The binder covers a patch of a Rhizobium response regulator CheY-like domain-containing protein, made up of an arginine-bearing helix, the edge of a neighbouring strand and the loops around them. The binder is a nanobody (VHH), and numbering runs sequentially along each chain rather than following an antibody scheme.

Target sequence: MKSLNPVAGKTILIIGESGFLSNEAKRALIRRQASIAGPVVVSSAMERLSEGLEFEAVIIDIRISDQAMLWLNDWLETRRIPFVFAHHQQSQAPPGGFVLSGRSSDIDAVAAALFGPDASYYH

Starting binder: EVQLVESGGGVVQPGGSLRLSCAASGFTFSDYEMYWYRQAAGIERELIASIEPSGSTEYVDSVKGRFTISRDNSENTMYLQMNSLRAEDTGLYYCASNVEDPRLGGGLRLYWGQGTLVTVSS

The two are predicted to dock like this:
Amino acid sequence: MKSLNPVAGKTILIIGESGFLSNEAKRALIRRQASIAGPVVVSSAMERLSEGLEFEAVIIDIRISDQAMLWLNDWLETRRIPFVFAHHQQSQAPPGGFVLSGRSSDIDAVAAALFGPDASYYH
Amino acid sequence: EVQLVESGGGVVQPGGSLRLSCAASGFTFSDYEMYWYRQAAGIERELIASIEPSGSTEYVDSVKGRFTISRDNSENTMYLQMNSLRAEDTGLYYCASNVEDPRLGGGLRLYWGQGTLVTVSS
Repeated sequence: MKSLNPVAGKTILIIGESGFLSNEAKRALIRRQASIAGPVVVSSAMERLSEGLEFEAVIIDIRISDQAMLWLNDWLETRRIPFVFAHHQQSQAPPGGFVLSGRSSDIDAVAAALFGPDASYYH
Repeated sequence: EVQLVESGGGVVQPGGSLRLSCAASGFTFSDYEMYWYRQAAGIERELIASIEPSGSTEYVDSVKGRFTISRDNSENTMYLQMNSLRAEDTGLYYCASNVEDPRLGGGLRLYWGQGTLVTVSS
């Protein structure tokens, strides 16, 4: 049976600049029984990832530089770690975009992308 | 290391009251937000109340006005005062906290107690 709460018991790493993980978003993840690794800023992400942080998935601030985005994408894809790029707090992400906010619809969309049936379907 | 131990569960009639306690050890209790969750049979655990280090509280609608979360930082203990209990309040009640863990890069690992059973029956 599919889990109604796919992030329960999972550790999710947050990579982003100051303010990306709002208190409301943090509480929304905690309500869903997730652990939170980081948050870490992009400039330290390479070092922190090589230190062996425990996590099963990553939420990445979409505001990062193109170079950082390419590096993180490659590093995570090579290791088959689920991840999404997300907008912070703002409700007006483009259609189909992810938002890291305290709203249930936003967090449920992120959770499904990271751990839902479709997250692992293509491979 | 981190330990959370619930107590105070029992059998009570509808309309009755119970007070749950959660004794915490292995971390600096006063620095961390604390939570009560409950789990009825066949249902996933749900967060019902939270209390910040500052004393600020939140509740789900189903318990507002009936339940009061509180903390005593000098005793490393969190409480849940449950009044006007209903049959649907029956379940296992867990305390929880997200506590800093170096393996998460200074992030927060979720820890649970073993649960204490509350039965509301006429």

At the start, binder E33 and E52 form salt bridges with target R27, while binder Y35 and N98 rest against target I30. Framework residues meet target I30, R31 and Q33. CDR3 follows the strand edge, pairing its backbone with target I36 and G38 and forming salt bridges with target E54.

All structures and changes in binding described here are computed, not measured. Each variant is built on the current lead, initially the starting binder.

## Variant 1: E52D, G107H, R109K

These mutations likely make the binder much looser than the current lead. Binder E52 and R109 originally pair with target R27 and E54. Their replacements keep the charges but shorten the reach, while histidine adds bulk beside the target strand. The variant cannot be placed reliably, so the cause stays open.

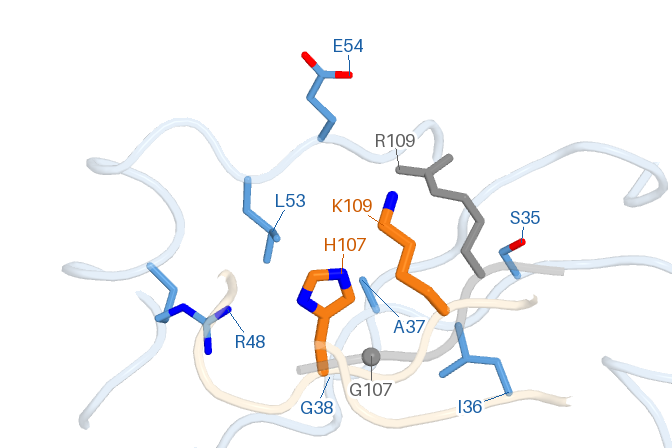
G107H and R109K near target I36, A37, G38 and E54, with old side chains gray, new ones orange and target residues blue. Throughout, dashed lines are the polar contacts of just the one model drawn; some don't hold up in repeat predictions, and the text doesn't count them.

## Variant 2: G106Y

Predicted binding after G106Y is worse than that of the current lead. Binder G106 only grazes target G38, and the tyrosine version has no dependable bound model. The loop may need glycine's flexibility or small size here.

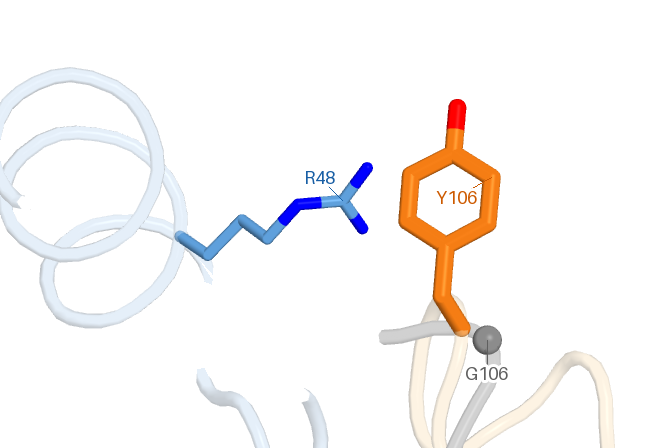
G106Y shown with target R48.

## Variant 3: Y35D, N98I, G107L

Set against the current lead, this combination is at a disadvantage in predicted binding. It replaces binder Y35 and N98, both resting on target I30, and enlarges a loop glycine. Aspartate would be a poor partner for nonpolar isoleucine, but the variant's placement is uncertain and no mutation can be singled out.

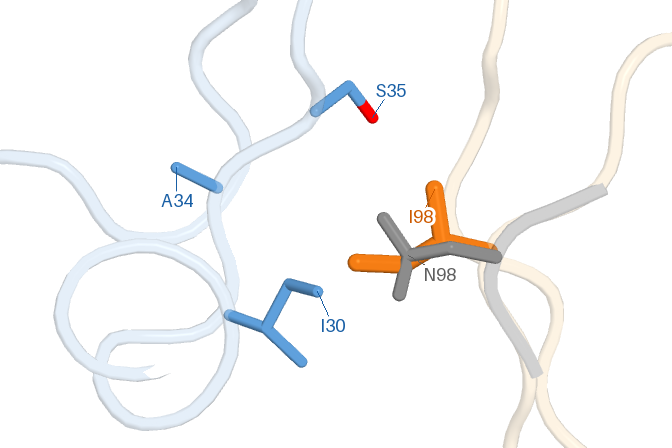
N98I near target I30, A34 and S35, with the variant laid onto the earlier design's pose.

## Variant 4: Y35W, L104Y, G106L

Together these likely make a looser binder than the current lead. In the lead, binder Y35 meets target I30, and binder L104 nestles among target T11, A37 and E54. All the replacements are larger, so crowding is plausible, though there is no trustworthy complex to show it.

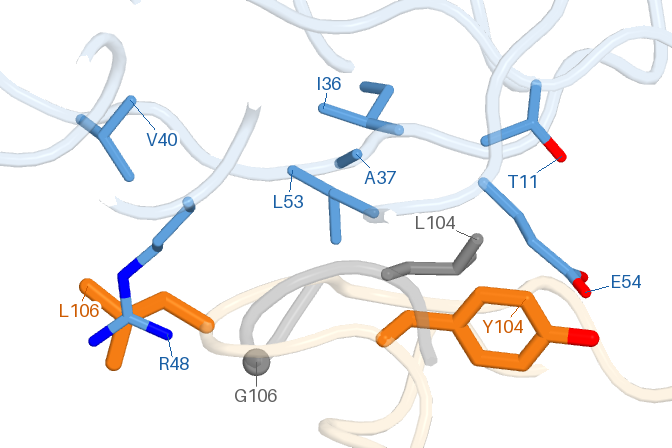
L104Y and G106L with target T11, A37, R48 and E54.

## Variant 5: N98H, G105A, L108F

Modelled binding after these mutations is better than that of the current lead, and all three are carried forward. Binder H98 keeps the contact with target I30 and also reaches I36. Binder A105 trades glycine's backbone hydrogen bond to target R48 for packing against R48 and L53, while binder F108 preserves the backbone pairing with target I36.

Elsewhere, binder Y37 gains packing with target Q33, and binder R103 loses it with target E54. Filling small gaps may explain the gain, but the individual contributions are not separated.

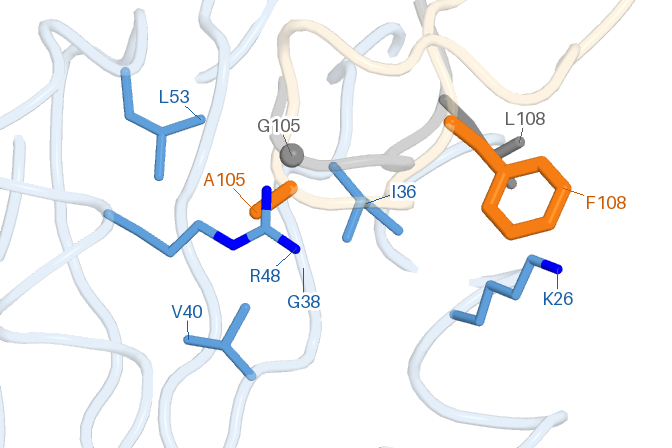
G105A and L108F with target K26, I36, R48 and L53.

## Variant 6: H98L, P102G, L110A

Between this variant and the current lead, predicted binding strongly favors the lead. There, binder H98 lies against target I30 and I36, binder L110 leans on target Q33, and binder P102 makes no lasting contact. No reliable arrangement emerges for the variant. Trimming L110 could cost packing, and removing the proline could slacken CDR3.

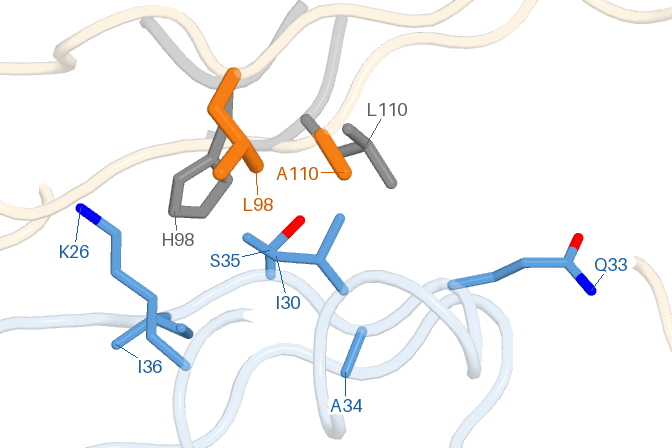
H98L and L110A near target I30, Q33, S35 and I36.

## Variant 7: L104Y

L104Y likely makes the binder far looser than the current lead. Binder L104 sits against target A37, and its backbone hydrogen-bonds to that of target G38. With tyrosine, the binding mode becomes uncertain. The site probably suits a compact aliphatic group better than a long ring with a polar tip.

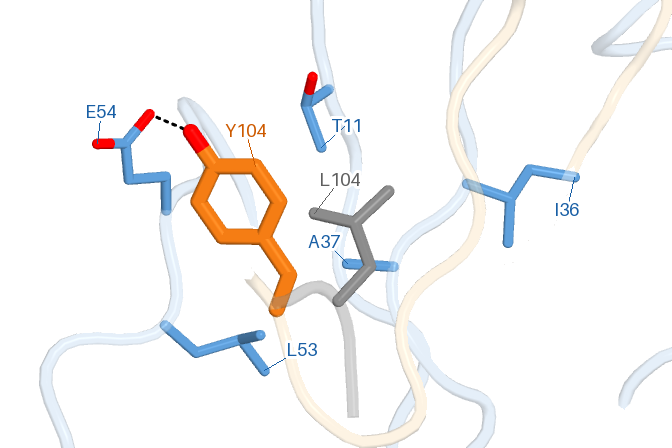
L104Y among target T11, A37, L53 and E54.

## Variant 8: H98N, A105G, F108Q

Binding after these mutations is expected to be worse than that of the current lead. Restoring binder N98 and G105 gives up packing against target I36, R48 and L53. Hydrogen bonds appear instead, from binder Q108, G105 and G107 to target K26, R48 and G38, respectively. These apparently do not repay the lost packing, perhaps because exposed polar groups bond just as readily with water.

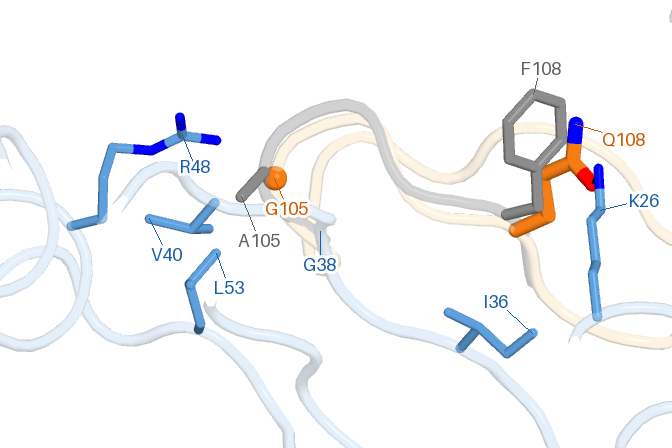
A105G and F108Q with target K26, I36, R48 and L53.

## Variant 9: E33D, Y35R, S50E

Against the current lead, this variant holds a large advantage in predicted binding, and it becomes the new lead. Where binder S50 offers a hydrogen bond to target R27, E50 forms salt bridges with both R27 and R31. Binder D33 retains its predecessor's bridge to target R27. Binder R35 gives up tyrosine's packing against target I30 and brings a like charge near target R27.

Binder H98 also exchanges its contact with target I36 for a hydrogen bond to the target A34 backbone, and binder F108 settles against target K26. The new charge pairing is a plausible source of the gain, although S50E is not tested alone.

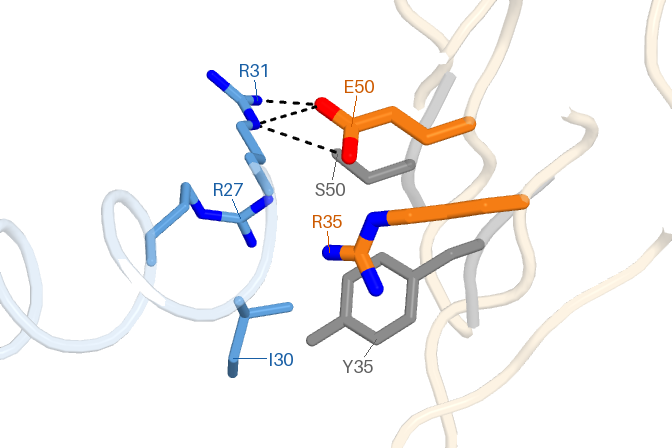
S50E and Y35R beside target R27, I30 and R31.

## Variant 10: F108L

F108L likely makes the binder tighter than the current lead, and it is carried forward. Binder L108 keeps the backbone bond to target I36 but loses the ring's contact with target K26. Binder R35 also no longer sits close to target R27. Reduced repulsion may help, but the contacts at the mutated position do not explain the gain.

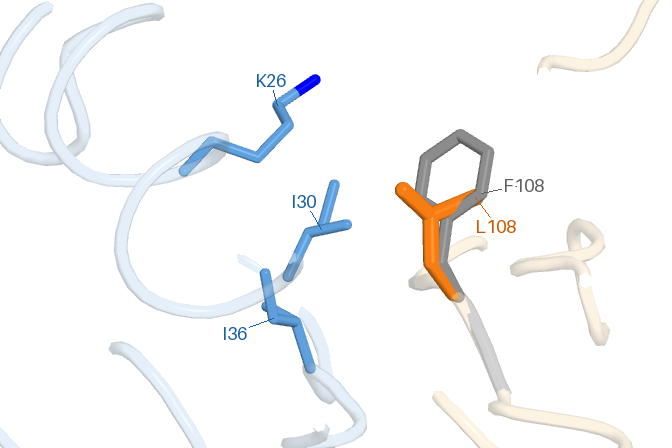
F108L near target K26, I30 and I36.

## Variant 11: A105L, G106R, R109T

Computed binding after these mutations is worse than that of the current lead. Binder L105 extends alanine's contact with target L53 to V40 and R48, while binder R106 still only brushes target G38. Binder T109 loses arginine's salt bridge to target E54, binder L104 loses its E54 contact, and binder R35 again approaches target R27. These costs may outweigh the added packing.

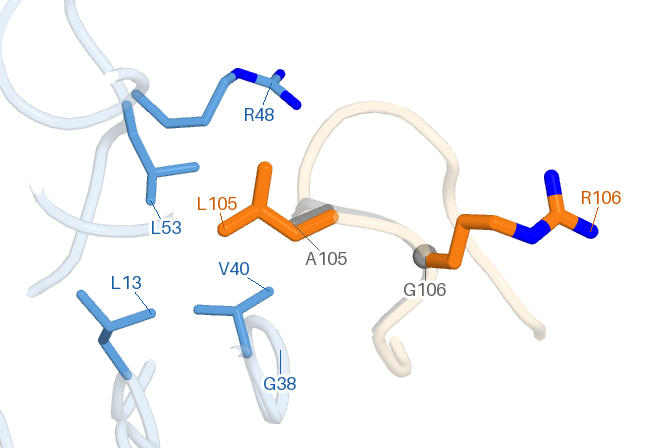
A105L and G106R with target G38, V40, R48 and L53.

## Variant 12: E58D, H98N, L108I

This combination versus the current lead is roughly a tie in predicted binding, so the lead stays. Binder E58 bridges target R27 and R31, whereas the shorter D58 reaches only R31, and binder E52 picks up R27. Binder N98 reproduces histidine's contacts with target I30 and A34, and binder I108 adds packing against target K26, I30 and I36. The changes may each be minor, or they may cancel.

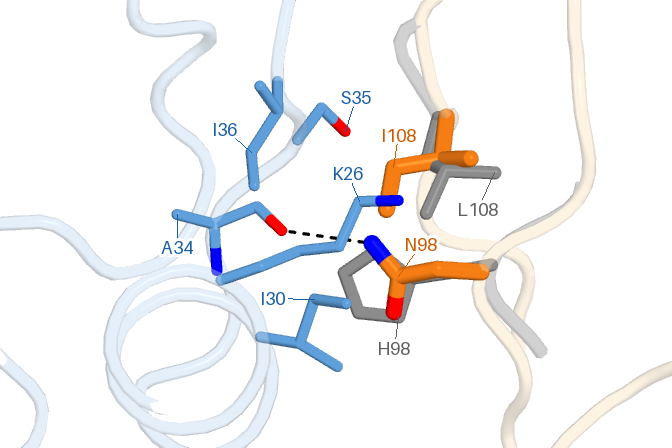
L108I and H98N near target K26, I30, A34 and I36.

## Variant 13: L104N, A105M, G107Y

These mutations likely leave the binder much looser than the current lead. Polar asparagine replaces the binder leucine lodged among target T11, A37 and E54, and larger side chains replace the small residues beside target L53 and G38. The bound geometry is unresolved, so lost nonpolar contact and crowding are only candidate explanations.

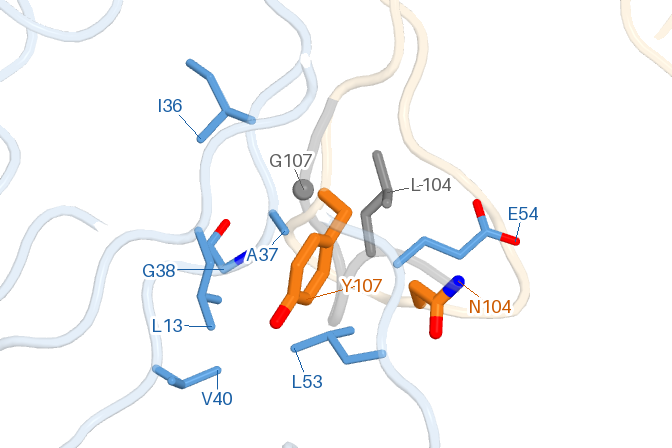
L104N and G107Y near target I36, A37, G38 and E54, with the variant laid onto the earlier design's pose.

## Variant 14: L104R, G106Q, L108T

Predicted binding after this set is far worse than that of the current lead. Binder L104 and L108 make the lead's backbone bonds to target G38 and I36, with binder G106 between them. The variant yields no credible complex. A long, charged arginine in leucine's place could unseat this stretch of CDR3.

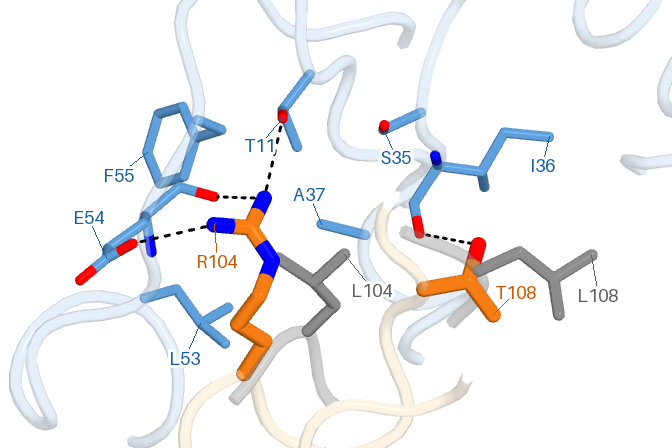
L104R and L108T with target T11, I36, A37 and E54.

## Variant 15: A105V, G107L, L108S

Comparing this variant with the current lead, the predicted advantage goes to the lead by a wide margin. In the lead, binder A105 touches target L53, binder G107 skims target I36 and G38, and binder L108 pairs with target I36. Extra bulk might push the loop off the strand, but the model is too uncertain to say.

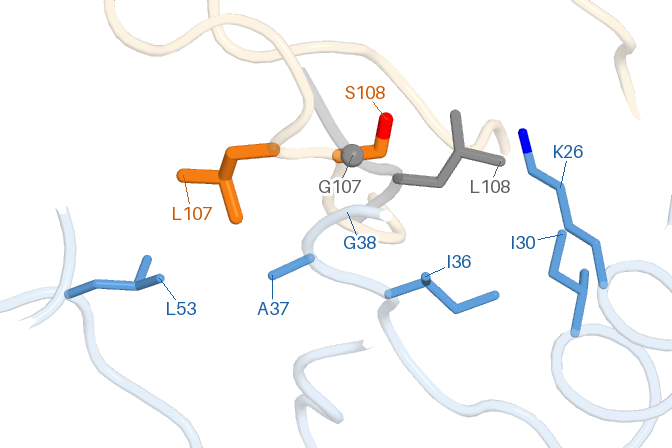
G107L and L108S near target K26, I30, I36 and G38.

## Variant 16: R103H, L104D, A105R

These mutations likely produce a far looser binder than the current lead. Binder D104 gains a salt bridge with target R48 and touches A37 and L53, but leaves T11 and E54. It still hydrogen-bonds to target G38, though no longer backbone to backbone. Binder R105 loses alanine's packing against target L53, and binder position 103 remains marginal. The new salt bridge seems unable to make up for the poorer fit.

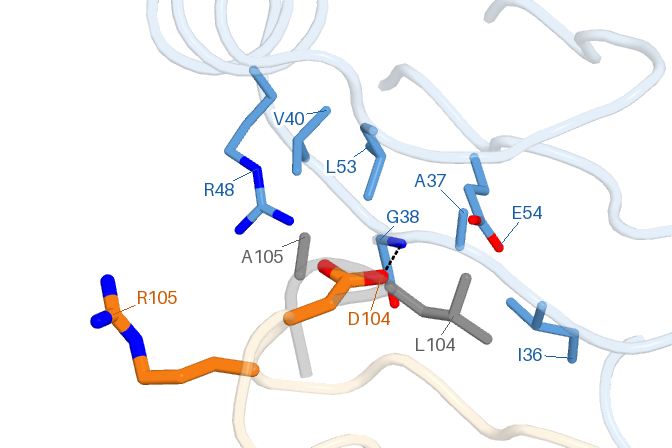
L104D and A105R with target A37, G38, R48 and L53.

## Variant 17: R35S, L104H, R109W

Modelled binding after these mutations is much worse than that of the current lead. Binder H104 makes only glancing contacts, losing leucine's packing and its backbone bond to target G38. Binder W109 lies against target T11, S35 and E54 but cannot form arginine's salt bridge. Binder R35S removes only a faint contact with target I30, so the CDR3 mutations are the likelier cause.

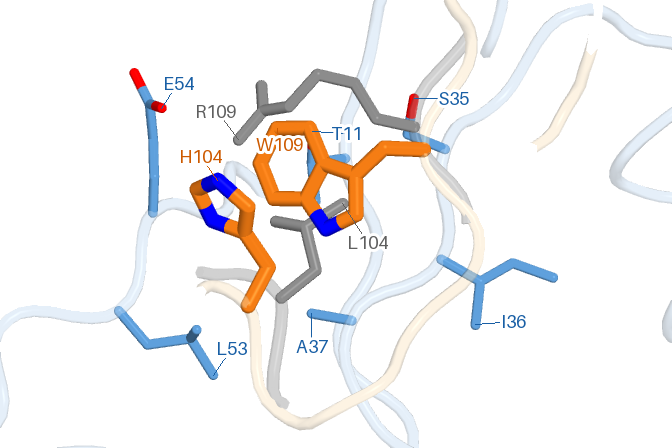
L104H and R109W near target T11, S35, A37 and E54.

## Variant 18: L104K

For L104K versus the current lead, predicted binding heavily favors the lead. Binder L104 fits against target T11, A37 and E54, whereas the lysine variant finds no convincing placement. Even with acidic E54 nearby, a flexible, charged side chain appears to be a poor substitute for a branched, nonpolar one.

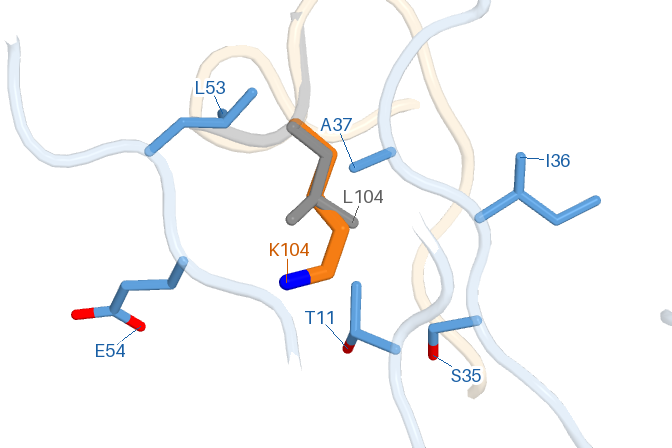
L104K among target T11, A37, L53 and E54.

## The final design

Variant 10 is the best overall and is predicted to bind far better than the starting binder. It carries E33D, Y35R, S50E, N98H and G105A, with position 108 back at its original leucine.

Final binder: EVQLVESGGGVVQPGGSLRLSCAASGFTFSDYDMRWYRQAAGIERELIAEIEPSGSTEYVDSVKGRFTISRDNSENTMYLQMNSLRAEDTGLYYCASHVEDPRLAGGLRLYWGQGTLVTVSS

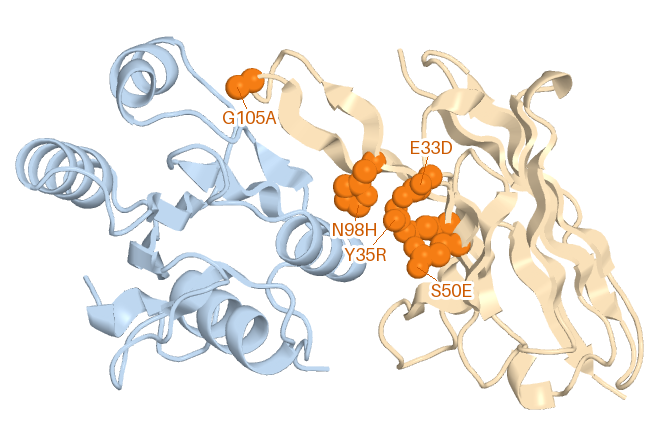
The whole final complex, with the target pale blue, the binder pale orange and side chains that differ from the start as orange spheres.

## What this target wants

The predictions favor a CDR3 that lies close along the target's strand edge, held by backbone bonds from binder L104 and L108 to target G38 and I36. Leucine at 104 is the clearest preference: tyrosine or lysine alone sharply weakens predicted binding, and every combination that replaces it also loses. At 108, leucine is favored over phenylalanine, and isoleucine appears tolerable.

Mostly on the evidence of combined mutations, the predictions also favor alanine at binder 105 against target L53, glycines at binder 106 and 107, and arginine at binder 109 opposite target E54. Either histidine or asparagine at binder 98 can meet target I30 and A34.

On the helix, the favored partners are acidic, with binder E50 and E58 bridging target R27 and R31. Binder Y37, L110 and W112 surround target Q33, though none is tested alone. The predictions argue against charged, polar or aromatic residues at binder 104, bulk at the loop glycines, and giving up the salt bridge to target E54 for extra packing.